A site that places hydrophobic side chains beside charged ones poses a chemical problem: a binder must cover the greasy surface without stripping water from polar groups that it cannot partner. The bacteriocin immunity protein from Lactobacillales presented such a site, spread over helices and loops. Nothing was measured in a laboratory; the structures were predicted, and each effect was judged from the modelled interface.

Target sequence: MDKEIKNNAQRYVGDLIKLLESRTEQPSKLLDITDVLSQVSLKLDSESNPEVLVNKLVNYIRSVAIAGRINFSKEEEALVIELGTIGQKAGINGQYMADFSDKSQFYGIFDKNKIPRR

Starting minibinder, 86 residues: SREEKLERARRVLENALRGLLRKVEDERVRSLFEEILSISSGGDIEGALEDLYDKSYELGDIKDPKAQALLSLALQAWDIAKKIIN

Backbone model:
Amino acid sequence: MDKEIKNNAQRYVGDLIKLLESRTEQPSKLLDITDVLSQVSLKLDSESNPEVLVNKLVNYIRSVAIAGRINFSKEEEALVIELGTIGQKAGINGQYMADFSDKSQFYGIFDKNKIPRR
Amino acid sequence: SREEKLERARRVLENALRGLLRKVEDERVRSLFEEILSISSGGDIEGALEDLYDKSYELGDIKDPKAQALLSLALQAWDIAKKIIN
Repeated sequence: MDKEIKNNAQRYVGDLIKLLESRTEQPSKLLDITDVLSQVSLKLDSESNPEVLVNKLVNYIRSVAIAGRINFSKEEEALVIELGTIGQKAGINGQYMADFSDKSQFYGIFDKNKIPRR
Repeated sequence: SREEKLERARRVLENALRGLLRKVEDERVRSLFEEILSISSGGDIEGALEDLYDKSYELGDIKDPKAQALLSLALQAWDIAKKIIN
């Protein structure tokens, strides 16, 4: 059951990365979104609570897209919606009022990659 | 049926927005959520969803992290409602 959730999340994340990276225009806020998607893809298999990680991802995507005026295509929206459905399973209680658009929440002090600057 | 899907989506959206309104301090975000609730309860859940999406982007210049989080959470409810309808 958890393996199916991780497999689906990996597929949606991977498909979304492909679509976003295929865009001709690559503004800094879009690069921020694809950076975080890539980082989540790296962490998903080892994540003990993948629904929480996906919830944080969707909150990031939505916050950054609004601020950066990034409109998603119909196909891209469908993938974000699917990820949102997975993330909703983490439960909505304990909504954390930290800055959802803070990219650093996806990078630990011991991660190999430093937070890409965009 | 489609009518049952629309009713479930309406309940999801309205329940989420009523909960979020308890936390809202920014008047623009409050006004938006109240507008969306009015449209939805007036029988136009699809119009409410479209308006929520569009007007959340209009409020994208808000710098207050609490307000941005509430908009993002409202769009999370939007995602679930759209999934139900589709």

The binder met the target mainly through helix 4, with help from helix 3. Each mutant was made from, and compared with, the best design so far, called the incumbent.

The first mutant, Gln68Phe + Leu70Phe, scored below the starting design. Gln68 had only grazed the target, whereas Phe68 lay against target Ser63, Ile66 and Ala67, and Phe70 reached target Tyr96. The added contacts did not explain the decline, and the starting design remained the incumbent.

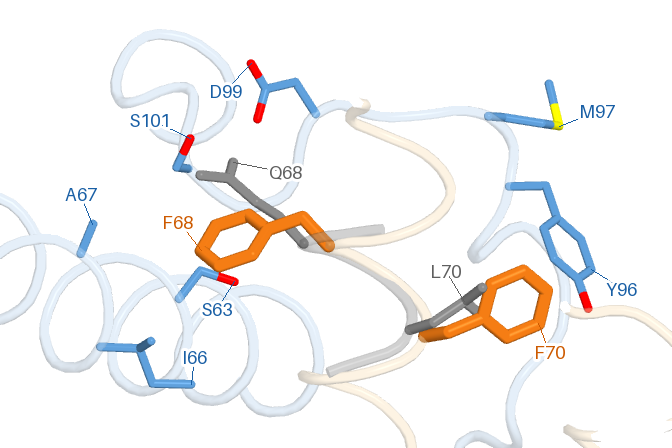
Gln68Phe + Leu70Phe near target Ser63, Ile66, Ala67 and Tyr96, with old side chains gray, new ones orange and target residues blue. Each close-up shows one of several predicted models, with close polar atoms joined by dashes; some don't hold up in repeat predictions, and the text doesn't count them.

Tyr57Lys + Pro65Tyr was predicted to be severely damaging, and the binder could no longer be placed reliably. Tyr57 had covered target Ala65, Ile66, Arg69 and Ile70 and hydrogen-bonded to the Ile70 backbone, while Pro65 had no lasting contact. Exchanging a broad ring for a flexible, charged chain was therefore the likelier cause.

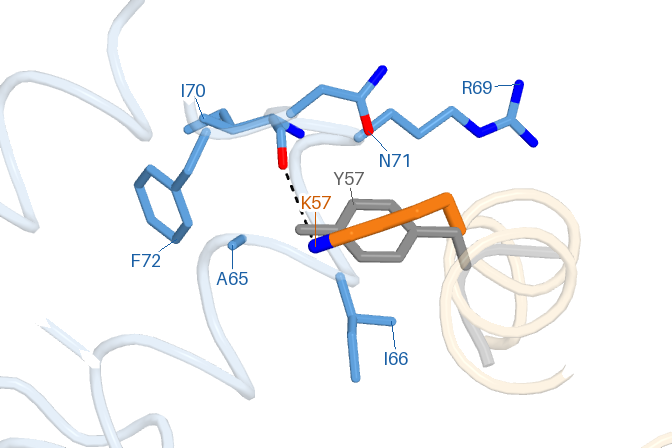
Tyr57Lys beside target Ala65, Ile66, Arg69 and Ile70.

For Tyr57Ile + Gln68His, predicted affinity was far lower, again without a trustworthy complex. Isoleucine is hydrophobic but lacks tyrosine's reach, flat face and hydroxyl. Greasiness alone seemed insufficient at position 57, although His68 may have contributed.

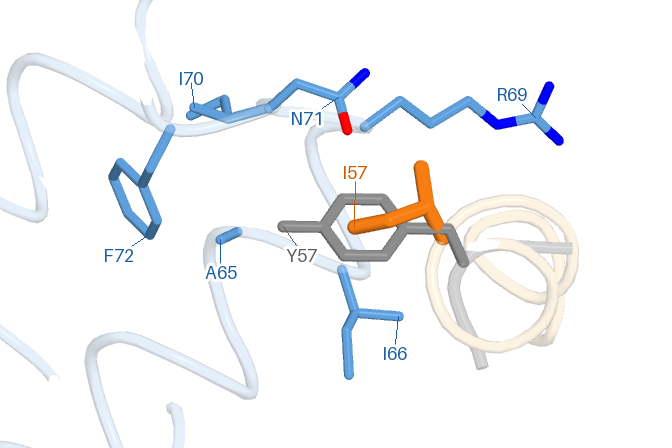
Tyr57Ile with target Ala65, Ile66, Arg69 and Ile70.

Leu70Ala + Ile80Val was predicted to be advantageous and became the incumbent. Neither residue at binder position 70 touched the target consistently. The smaller Val80 kept target Gln88 but released Thr85, and binder Gln76 gained a hydrogen bond to target Asn55. Reduced bulk may have let helix 4 settle better, though neither replacement could be credited alone.

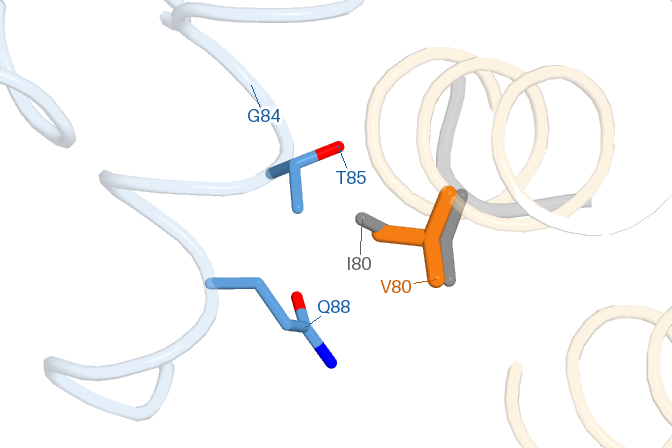
Ile80Val opposite target Gly84, Thr85 and Gln88.

Ala69Lys + Gln76His scored below this new incumbent. Lys69 retained contact with target Phe100 and bonded to the backbone of target Gln95 and Met97. His76 kept the hydrogen bond to target Asn59 but traded that to Asn55 for one to the Gly84 backbone, while binder Ser72 lost its bond to target Ser63. The new polar contacts perhaps failed to repay those displaced.

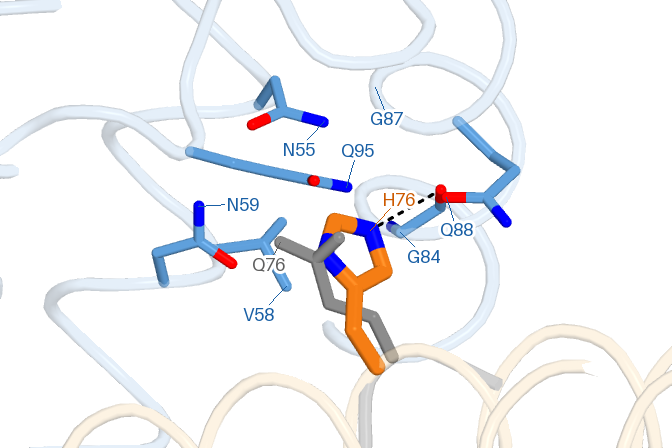
Gln76His among target Asn55, Val58, Asn59 and Gly84.

With Tyr57Ile + Glu58Trp, predicted affinity fell sharply and no dependable binding mode emerged. Glu58 had merely brushed target Arg69, so suspicion fell again on the missing tyrosine. An aromatic ring at the neighbouring position did not rescue it.

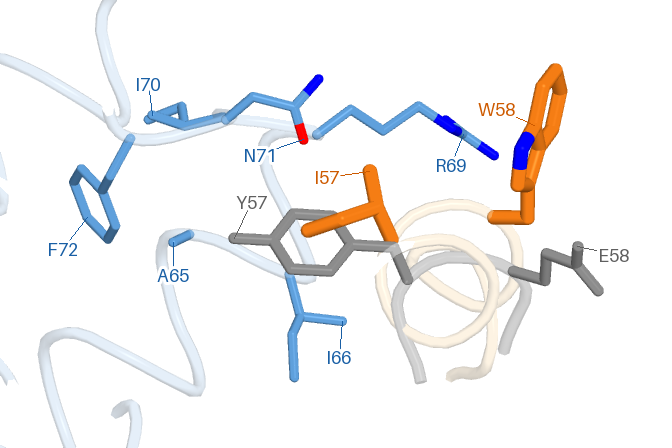
Tyr57Ile + Glu58Trp near target Ile66, Arg69 and Ile70.

Gly60Asp + Val80Pro scored far below the incumbent. Asp60, in a binder loop, gained contact with target Ile66 and a salt bridge to Arg69, and Pro80 still touched target Gln88. Proline lacks the backbone amide hydrogen that a helix uses, so disturbance of helix 4 plausibly outweighed any gain.

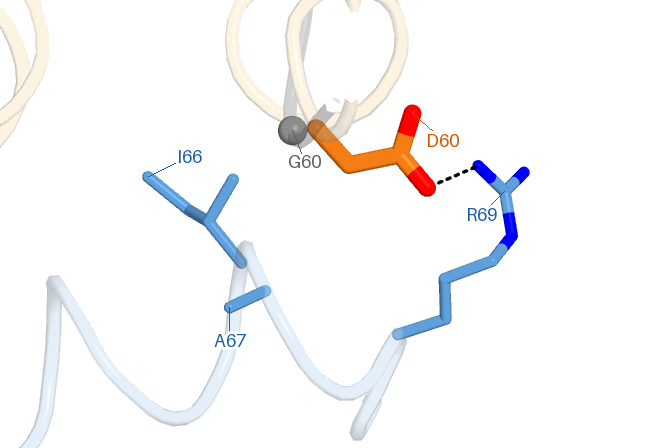
Gly60Asp beside target Ile66, Ala67 and Arg69.

Asp61Lys + Leu71Ile was predicted to be strongly damaging. Leu71 had rested on target Ile66, which the beta-branched isoleucine scarcely reached. Lys61, like the aspartate before it, only skimmed target Arg69, but now brought a like charge near it. Looser packing and repulsion were both possible, though the contact changes were small for so large an effect.

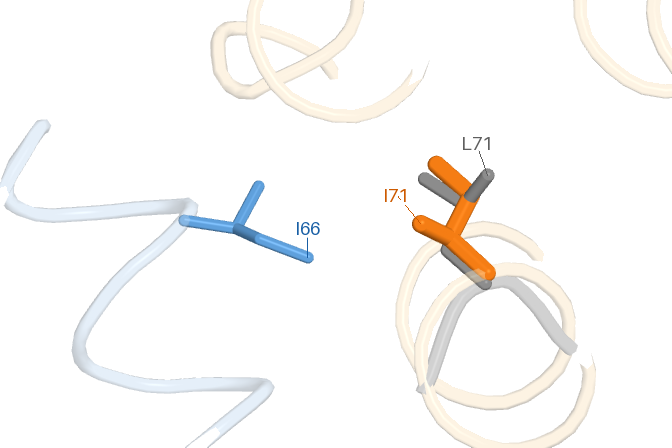
Leu71Ile next to target Ile66.

Predicted affinity was higher for Gly60Trp + Lys82Met, and both replacements were carried forward. Where glycine had offered almost nothing, Trp60 lay against target Ile66 and Arg69; an indole suits both an aliphatic side chain and the flat, charged end of arginine. Met82 largely gave up the lysine's contact with target Ile81. The tryptophan was the more evident explanation, but was not tested alone.

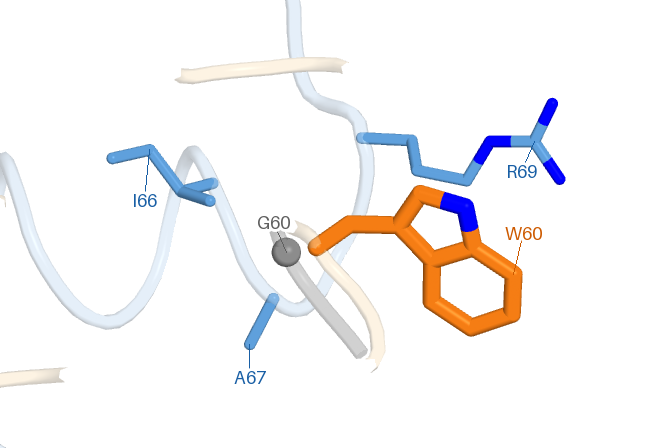
Gly60Trp with target Ile66, Ala67 and Arg69.

Ala69Ser + Leu75Phe fell far below the incumbent. Ser69 kept target Phe100 and bonded to the Ala98 backbone, but lost the alanine's contact with target Tyr96. Phe75 met target Arg62 and Ile66 as leucine had, while binder Trp78 slipped from target Glu77. The larger ring may have wedged the surfaces apart, or serine may have suited its aromatic surroundings poorly.

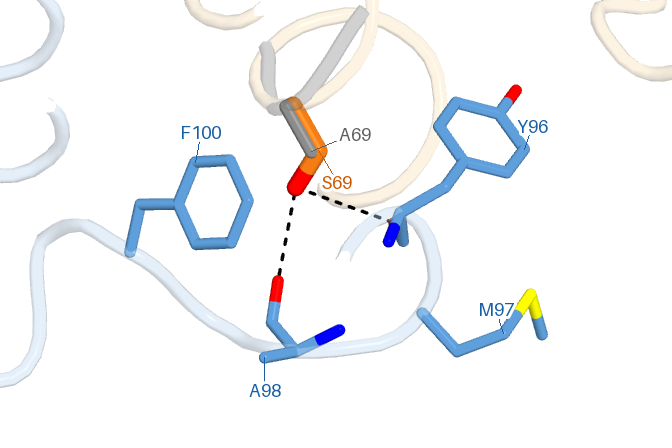
Ala69Ser near target Tyr96, Ala98 and Phe100.

Trp60Phe + Ala67Phe gave much lower predicted affinity. Phe60 touched target Ile66 and Ala67 but no longer Arg69, and binder Phe67 found no steady partner. Binder Val24 and Ala70 gained target Tyr96 as binder Tyr57 left target Ala65, suggesting an unhelpful shift of the whole binder.

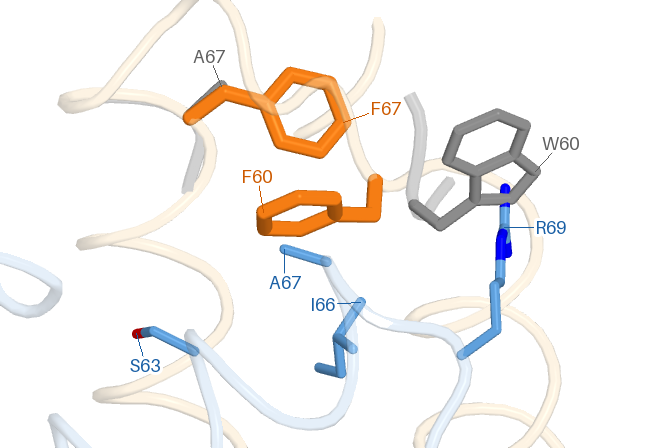
Trp60Phe + Ala67Phe with target Ser63, Ile66, Ala67 and Arg69.

Ser56Met + Asp79Leu was predicted to be severely damaging and left the binder's placement uncertain. Ser56 had hardly touched the target, whereas Asp79 had formed a salt bridge with target Arg62. Leucine cannot pair with that charge, so the bridge probably mattered more than the aspartate's unfavorable closeness to target Glu77.

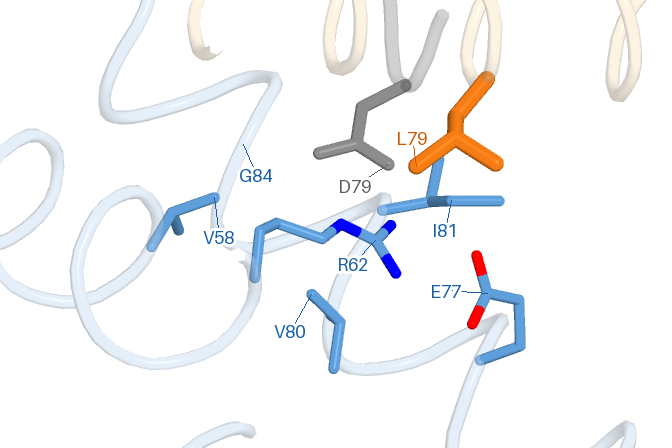
Asp79Leu among target Arg62, Glu77, Ile81 and Gly84.

Tyr53Phe + Pro65Asp also scored far below the incumbent, with no convincing complex. Phenylalanine lacks the hydroxyl through which Tyr53 could hydrogen-bond to target Glu77. That loss was a reasonable explanation, but replacing Pro65, which only grazed target Ala98, also added a charge to helix 4.

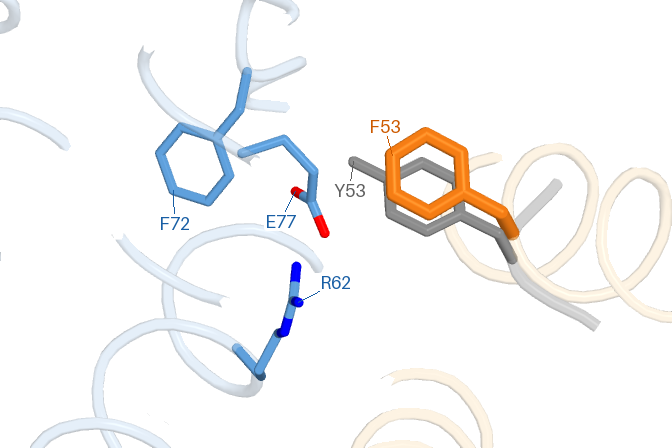
Tyr53Phe near target Arg62, Phe72 and Glu77.

Ser72Val + Gln76Asn scored above the incumbent and replaced it. Ser72 had hydrogen-bonded to target Ser63 and the Asn59 backbone; Val72 instead nestled among target Asn59, Arg62, Ser63 and Phe100. The shorter Asn76 bonded to target Asn59 in place of Asn55 and touched Gln88. Compact nonpolar packing and a relocated hydrogen bond apparently outweighed the loss of contact between binder Leu75 and target Ile66.

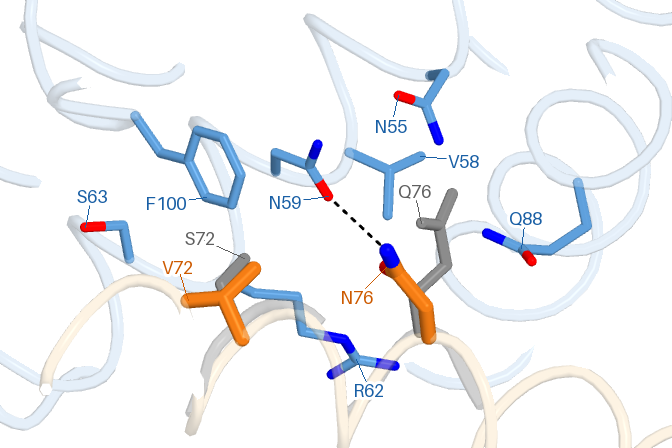
Ser72Val + Gln76Asn with target Asn59, Arg62, Ser63, Gln88 and Phe100.

For Tyr53Arg + Tyr57Arg, predicted affinity was far lower. Arg53 formed a salt bridge with target Glu77 and bonded to the Phe72 backbone, but Arg57 abandoned the tyrosine's patch for target Asn71. Binder Asn76 and Asp79 also lost some packing. The new polar partners seemed a poor exchange for aromatic coverage.

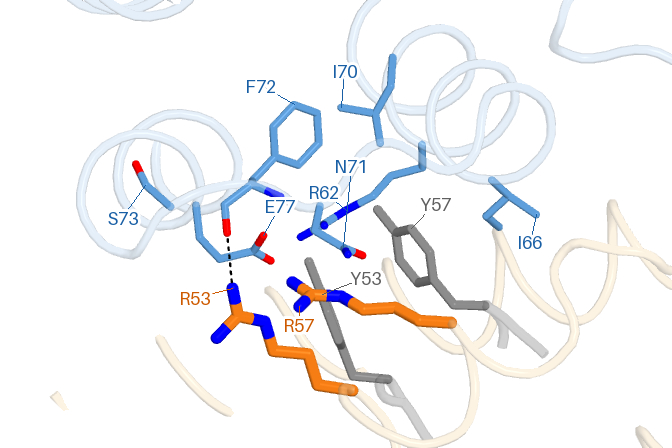
Tyr53Arg + Tyr57Arg beside target Ile66, Asn71, Phe72 and Glu77.

Val72Leu + Asp79Thr was predicted to be highly damaging. Leu72 kept target Arg62 and Phe100 but lost Asn59 and Ser63, and Thr79 could not form the salt bridge. Binder Leu73, Leu75 and Asn76 each lost a contact too, as though a longer side chain, a missing charge or both had unseated helix 4.

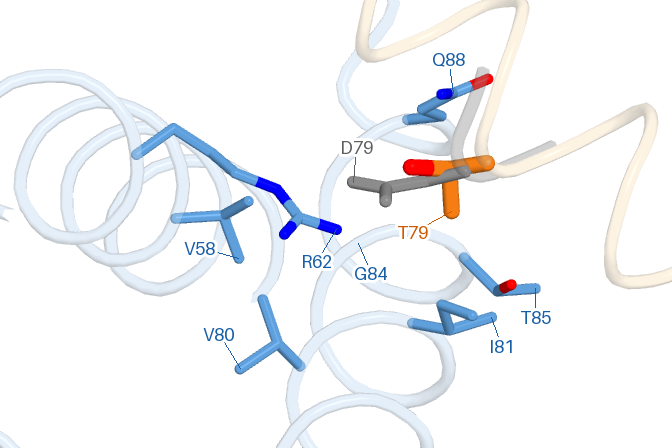
Asp79Thr near target Arg62, Ile81 and Gly84.

Ser56Met + Leu71Phe scored below the incumbent. Both new side chains pressed against target Ile66, where their predecessors had contributed little. Binder Tyr57, however, lost target Ala65 and Ile70 while gaining a hydrogen bond to Asn71, so the added bulk may have crowded the tyrosine aside.

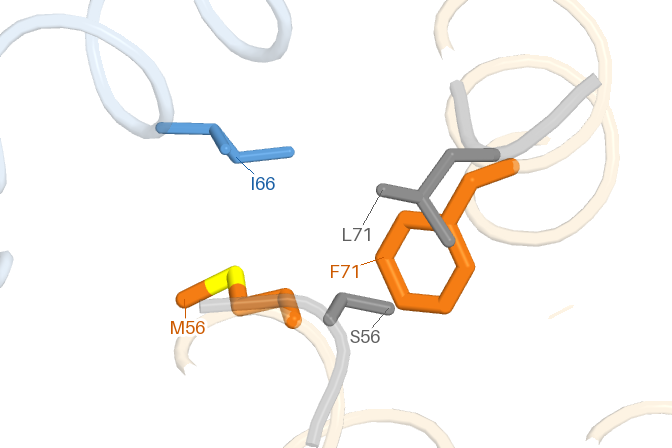
Ser56Met + Leu71Phe around target Ile66.

Ser56Asn + Leu73Phe lowered predicted affinity greatly. Asn56 and binder Leu75 gained contact with target Ile66, Phe73 met target Phe100 as leucine had, and binder Asp79 drew away from target Gly84. These modest changes did not account for the size of the decline.

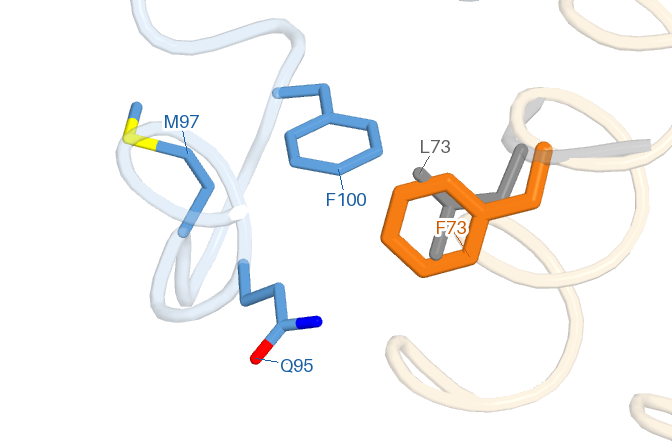
Leu73Phe with target Gln95, Met97 and Phe100.

The best design thus carried Gly60Trp + Leu70Ala + Ser72Val + Gln76Asn + Ile80Val + Lys82Met. It scored far above the start, and its interface was predicted with confidence.

Final sequence: SREEKLERARRVLENALRGLLRKVEDERVRSLFEEILSISSGGDIEGALEDLYDKSYELWDIKDPKAQAALVLALNAWDVAMKIIN

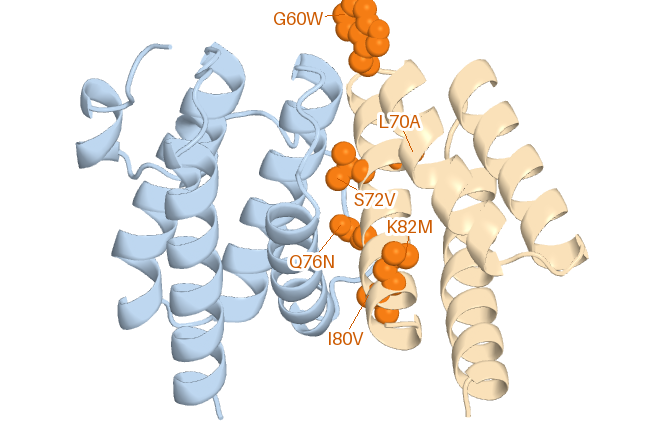
The final complex, with the target pale blue, the binder pale orange and side chains that differ from the start as orange spheres.

The predictions favored a binder that combined aromatic anchors with a closely fitted helix 4. Binder Tyr57 and Trp60 covered the patch around target Ile66 and Arg69, while binder Tyr53 offered a hydrogen bond to target Glu77. Along helix 4, the preferred side chains were compact: Ala69 against target Phe100, Val72 amid target Asn59, Arg62 and Ser63, Asn76 bonded to target Asn59, and Val80 against target Gln88. Binder Leu73, Leu75 and Trp78 supplied further packing, and binder Asp79 and Lys83 paired with target Arg62 and Glu82, respectively.

Because replacements came in pairs, preferences at single positions remained inferences. Still, every mutant that removed binder Tyr53, Tyr57 or Asp79 scored far below its incumbent, and none that put phenylalanine or proline into helix 4 was retained. The predictions favored keeping those tyrosines and that acid, placing a large ring in the loop at position 60, and avoiding extra bulk along helix 4, even where it added contacts.